Mutating a minibinder against a Paraburkholderia cysteine protease

The target is a papain-like cysteine protease family protein from Paraburkholderia, possibly a single domain of it.

Target sequence: MFNQIPQIDLPHQPPGPEPFRTVPISIEHQLQSEWCWAAVAVAINALLPRSPGMTQCTIASQMTGGDCCNDGESDICNQPKDLADVLHLMGFDVQIGDVKSVEELADRIARKCAVAVRVSWPDGSGHFLLVTGVEDVQNLTEIKDILIADPIYGSGVCSYQDLQTDYLKQGGIWSNTYFPE

Starting binder sequence: MSEEELREVLGQPSFTQLMFLKEKYPEEYEEFKKRVEEAFEKGDTEALKALKKQIFRAVVEKNQ

A model of the two together, with the target as the first chain:
Amino acid sequence: MFNQIPQIDLPHQPPGPEPFRTVPISIEHQLQSEWCWAAVAVAINALLPRSPGMTQCTIASQMTGGDCCNDGESDICNQPKDLADVLHLMGFDVQIGDVKSVEELADRIARKCAVAVRVSWPDGSGHFLLVTGVEDVQNLTEIKDILIADPIYGSGVCSYQDLQTDYLKQGGIWSNTYFPE
Amino acid sequence: MSEEELREVLGQPSFTQLMFLKEKYPEEYEEFKKRVEEAFEKGDTEALKALKKQIFRAVVEKNQ
């Protein structure tokens, strides 16, 4: 039996009118291939400003020392960065944790606070995205779907189970959670 | 090349980006797949690096 690569399962619009509890946060597309950390940081700073006026390229310039608003594709500018380091540079306190329960996500969302997530791919490299909502249900333990905002793959519905163990059906595993304050 | 071989050659995040194109824009997927195969067969590591950047650009342009 030959294992084939599963079809990618992109975030999608809810199939029906089921409500979600949400945080009013949106994310720009990342401008460079390694700038998921910059796009996430801009979105968080728009929700809770700690560094007014910061853009993806200005964050990258401060993180790397490069001239990233003019030379963002350069190897100096276009490199991975630790999201906690980026958020600290921007003036946030950041609680870093592991995988959160649906109840913990729901509590954070109800307080209209940001949730960022790191996903590890099978090769160990990371990707950052936001959790922006949870299903609005009475019994929180029955939450199966969440809303995400991904600066590459789009915004919409994602399975909570898949975020944990098979993000996009491409083998991404939820490794860290970031609660910026 | 098989998709598993493409995953090994491209690594992440480029492979997941290529799977986005397979799902949404199969003609672009096939063109990129062919170019990756050609670059790999020639051992052209600079072409592979350039292709990874081009795959990213295609995904971003399609997701706007």

All structures and binding changes here reflect computer predictions of each variant's interface, not measurements.

The first variant changed Q to N at position 12 and F to M at position 20. The binder's Q12 had rested against target W121 and D123, its backbone hydrogen bonded to D123, while F20 lay against target L10. Predicted binding was much weaker, with no reliable placement of the binder. Losing the aromatic ring beside L10 may have mattered, but the two mutations could not be separated.

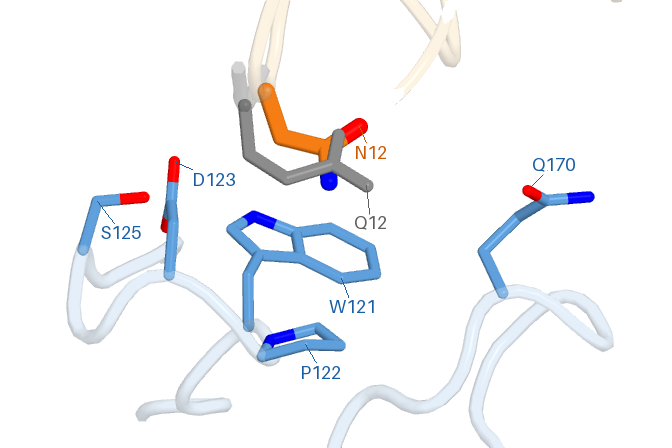
Q to N at position 12 near target W121, D123 and Q170, with the old side chain gray, the new one orange and target residues blue. These views use one predicted model apiece and draw its polar contacts as dashes; the text follows the consensus of the predictions, so the two can differ.

Next came R to Y at position 7, where the arginine in the binder's first helix leaned on target I5. This was predicted to diminish binding sharply. The complex had no dependable structure, so the contacts offered no explanation.

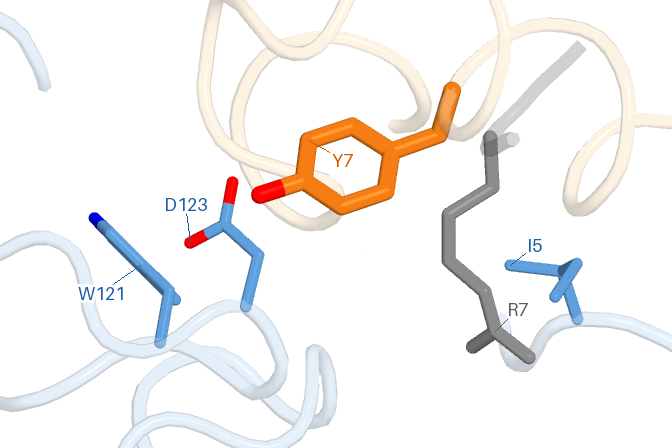
R to Y at position 7, overlaid on the template's pose near target I5, W121 and D123.

The third variant made F to Y at position 56, in the fourth helix. The phenylalanine nestled among target Q30, L31, Q32, S33 and I152. Predicted affinity was lower, and the binding geometry became uncertain. Tyrosine adds only a hydroxyl, so this site may lack the room or a hydrogen bond partner for it.

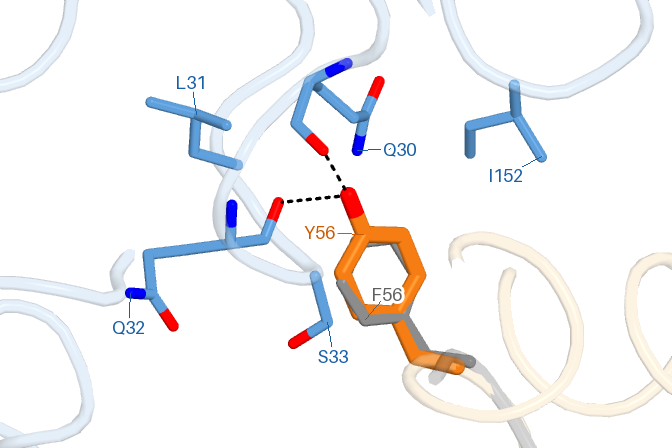
F to Y at position 56 among target Q30, L31, Q32, S33 and I152.

S to A at position 14 was paired with A to E at position 47. Neither original residue made lasting contact with the target. The pair was computed to be favorable and became the template, the design on which further mutations were made. The new residues also stayed clear of the target, but binder Q12 picked up P122 and V60 picked up H29, while R7 left I5. Any benefit was probably indirect, perhaps because alanine suits a helix better than serine.

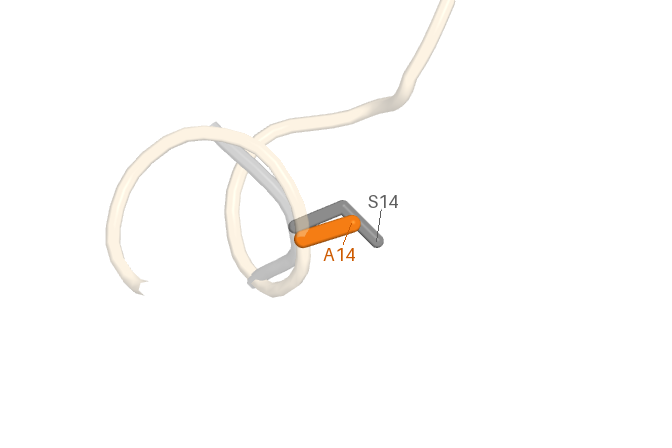
S to A at position 14, with no target residue close enough to be drawn.

E to T at position 23 replaced a glutamate that hydrogen bonded to target Q7 and sat against Q7 and I8. Predicted binding was essentially unchanged, and the template was retained. The shorter threonine only grazed those two residues, suggesting that the hydrogen bond contributed little.

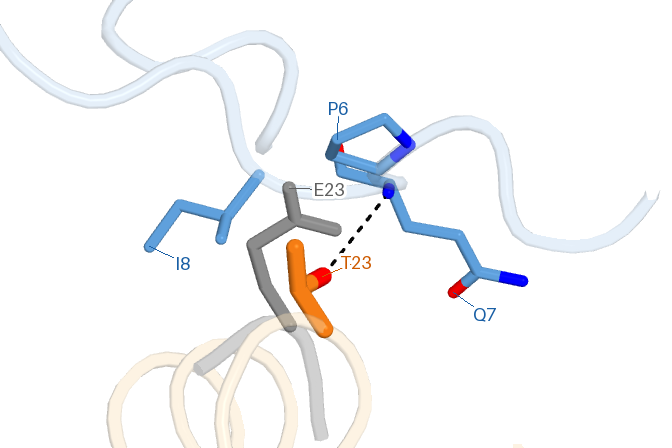
E to T at position 23 beside target P6, Q7 and I8.

The following variant combined Q to Y at position 12 with T to L at position 16. The glutamine touched target W121, P122 and D123, and the threonine touched Y153 and Q170. Predicted affinity stayed about level, so neither mutation was kept. Y12 preserved the same contacts, including the backbone hydrogen bond to D123, and L16 added W121. Elsewhere, binder R7 regained I5 and R57 bonded to Q32, but M19 lost Q170 and K49 lost its salt bridge to D75. These gains and losses may have cancelled out.

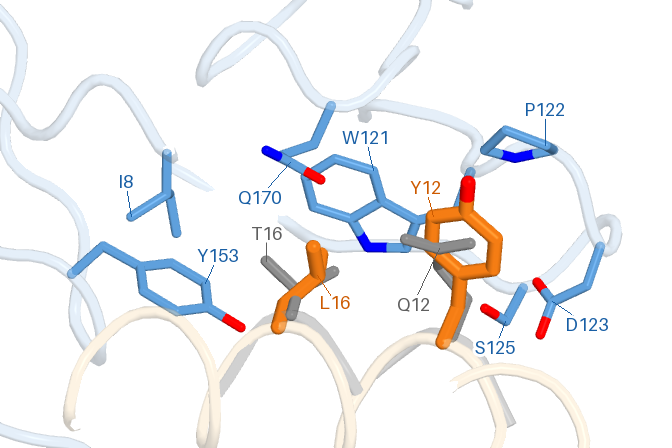
Q to Y at position 12 and T to L at position 16 near target W121, P122, D123, Y153 and Q170.

V to A at position 60 and Q to Y at position 64 altered two residues that both rested on target H29. The combination was computed to be highly unfavorable and gave no trustworthy binding mode. Alanine may have left a gap beside the histidine, or tyrosine may have crowded it.

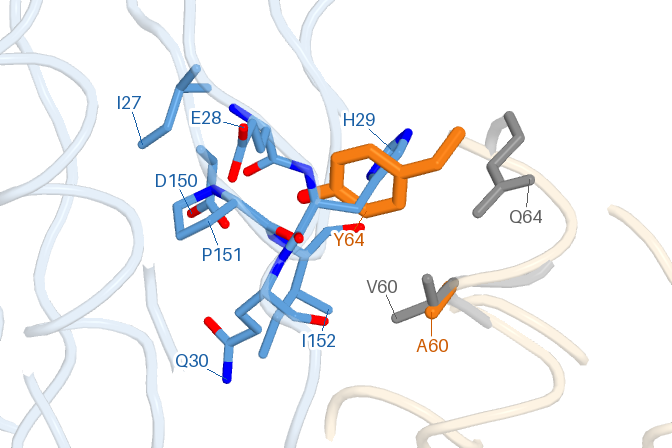
V to A at position 60 and Q to Y at position 64, overlaid on the template's pose near target H29, Q30 and I152.

Then came G to H at position 11 and V to M at position 59. The loop glycine only brushed target D123, and the valine only brushed I152. Predicted binding was greatly reduced. H11 remained marginal, while M59 settled against I152 and Y153. However, the binder's second helix lost the contacts of F15 with I5 and M19 with Q170, along with E23's hydrogen bond to Q7. The longer methionine may have shifted the binder, or the loop may have needed glycine's flexibility.

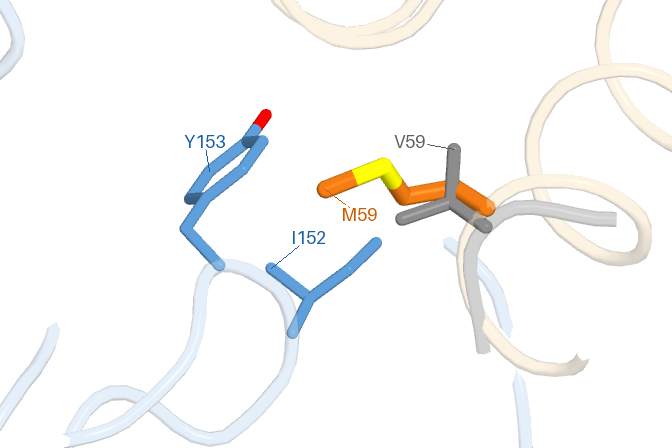
V to M at position 59 beside target I152 and Y153.

Another variant introduced Q to D at position 12 and Q to H at position 64. These glutamines lay against the target's W121 to D123 stretch and H29, respectively. Together the mutations were predicted to boost binding, and both entered the template. D12 kept the earlier contacts and added a hydrogen bond to the backbone of D123, despite bringing two negative charges close together. H64 hardly reached H29, while binder P13 gained W121 and R57 bonded to Q32. The extra bond at position 12 was a plausible contributor, though it was not tested alone.

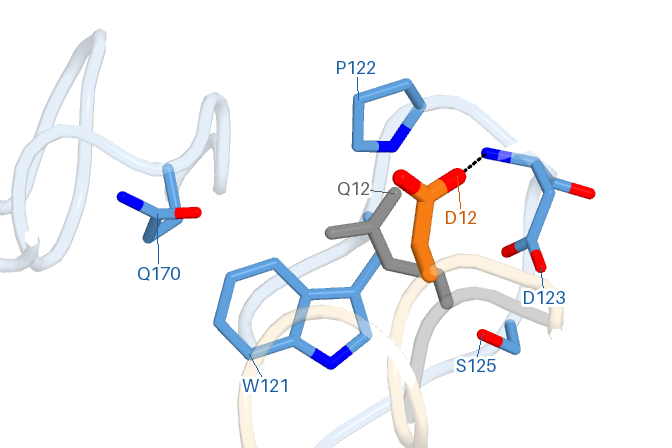
Q to D at position 12 near target W121, P122, D123 and S125.

D to S at position 12 then replaced that aspartate, with its two hydrogen bonds to target D123 and its nearby like charge. Predicted affinity was higher, and the serine was carried forward. It gave up P122 but kept W121 and both bonds, and added another to the D123 side chain. The backbone of binder Q17 also bonded to target Y153. Serine probably helped by offering a hydroxyl donor to the carboxylate that aspartate had repelled.

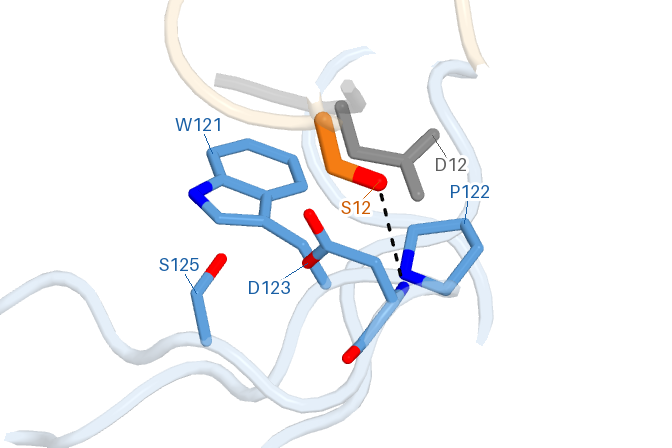
D to S at position 12 near target W121, P122, D123 and S125.

T to R at position 16 was tried alongside N to L at position 63. The threonine sat among target W121, Y153 and Q170. The asparagine hydrogen bonded to the backbone of I152 and Y153, and through its own backbone to H29. Predicted binding was far weaker, and the binder's position was unresolved. Leucine cannot make side-chain hydrogen bonds and arginine is much larger than threonine, so either could have been responsible.

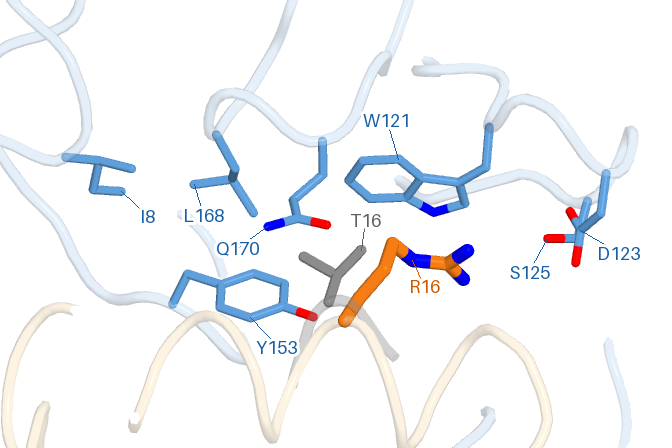
T to R at position 16 near target W121, Y153, L168 and Q170.

The next pair was K to F at position 53 and F to S at position 56. The lysine scarcely met target E73, whereas the phenylalanine contacted Q30 through S33 and I152. This variant was computed to be strongly unfavorable, with no credible docked structure. Serine would leave most of the ring's space empty, a likely cause, although F53 may have contributed.

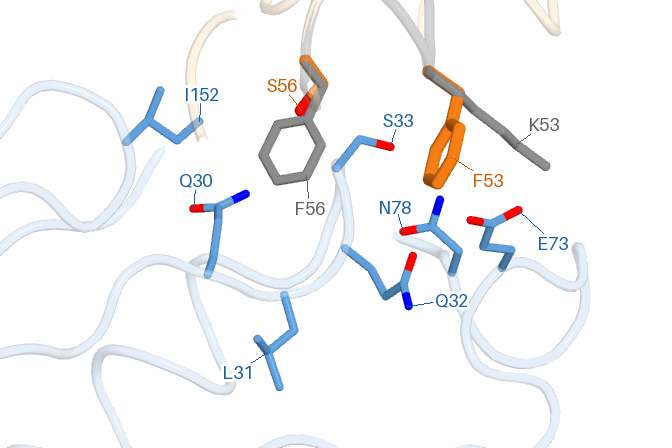
K to F at position 53 and F to S at position 56, overlaid on the template's pose near target Q32, S33, E73 and I152.

F to Q at position 20 replaced a ring that by now touched both target L10 and Y153. Predicted affinity was much lower. Glutamine kept Y153 but lost L10. Binder E3 and F15 both came away from I5, and Q17 lost its bond to Y153, although V59 and V60 gained contacts with Y153 and I152. This hydrophobic patch seemed to want a large nonpolar ring, consistent with the earlier methionine variant.

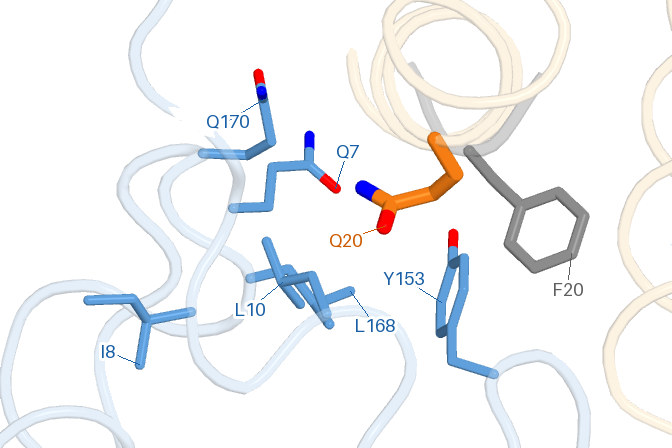
F to Q at position 20 near target I8, L10 and Y153.

T to R at position 16 was also tested alone, again replacing the threonine among target W121, Y153 and Q170. Predicted binding was severely reduced. Arginine kept W121 and Q170 but lost Y153. Binder S12 lost W121 and its backbone bond to D123, and E3 lost I5, despite gains in the fourth helix that included a salt bridge from K53 to target E73. Since leucine had been tolerated alongside Y12, arginine's length and charge were the likely problem.

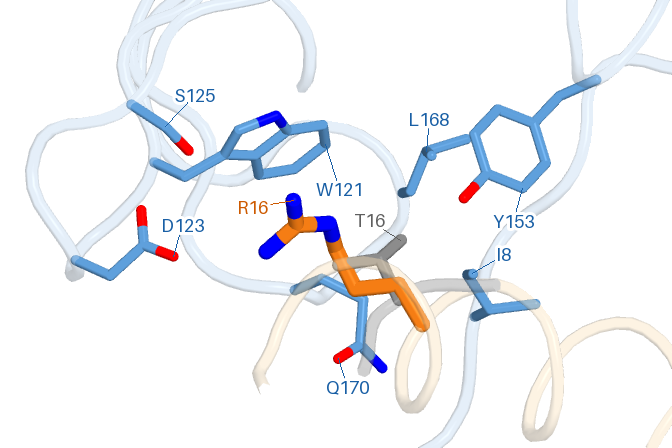
T to R at position 16 among target W121, D123, Y153 and Q170.

Q to F at position 17 came with F to L at position 56. The glutamine's backbone bonded to target Y153, and the phenylalanine occupied its site beside Q30 through S33 and I152. The pair was predicted to diminish binding greatly, leaving no convincing pose. F17 could have interfered, but a poor fit of leucine in the ring's place would agree with the other variants at position 56.

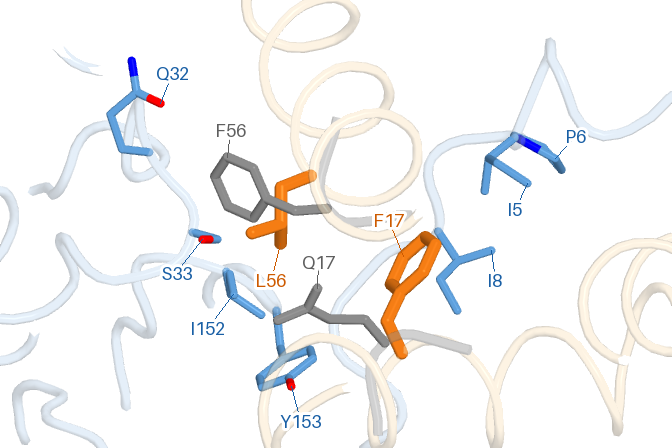
Q to F at position 17 and F to L at position 56, with target Q32, S33, I152 and Y153 among the residues shown.

E to I at position 4 was combined with K to E at position 53. The glutamate had only skimmed target N3 and I5, as had the lysine with E73. Predicted binding was improved, and both mutations were kept. I4 lay against N3 and I5, and E53 hydrogen bonded to S33. A nonpolar partner for I5 and an acceptor for the serine hydroxyl could each have helped.

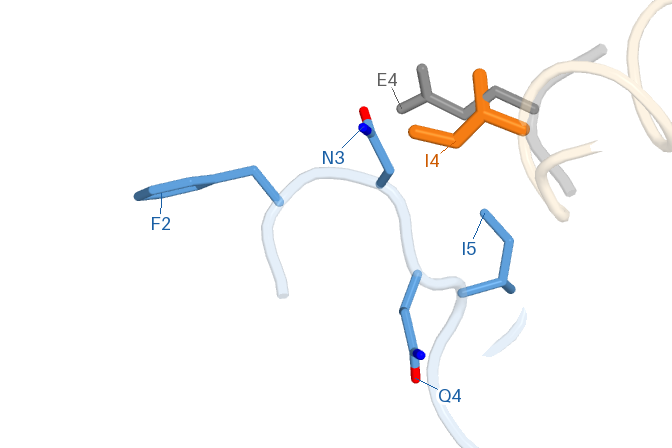
E to I at position 4 beside target F2, N3, Q4 and I5.

That variant was the best overall, with a confidently modelled interface and far stronger predicted binding than the start. It carried the new residues I4, S12, A14, E47, E53 and H64.

Final binder sequence: MSEIELREVLGSPAFTQLMFLKEKYPEEYEEFKKRVEEAFEKGDTEELKALKEQIFRAVVEKNH

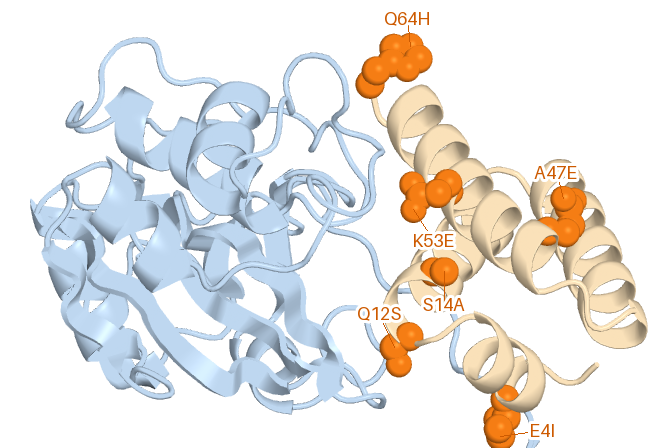
The final complex, with the target pale blue, the binder pale orange and side chains that differ from the start as orange spheres.

For this target, the predictions favor phenylalanine at binder position 56, against target Q30 through S33 and I152, and at position 20, against L10 and Y153. They favor a small hydroxyl donor at position 12 for target D123, and an uncharged residue of modest size at position 16 among W121, Y153 and Q170. With less certainty, because the evidence came from paired mutations, they favor a nonpolar residue at position 4 for target I5, an acceptor at 53 for S33, and keeping V60 and N63 beside H29 and I152. Position 23 appeared more forgiving. The predictions argue against tyrosine at 7 or 56, arginine at 16, glutamine at 20, and gaining contacts on one helix at the expense of another.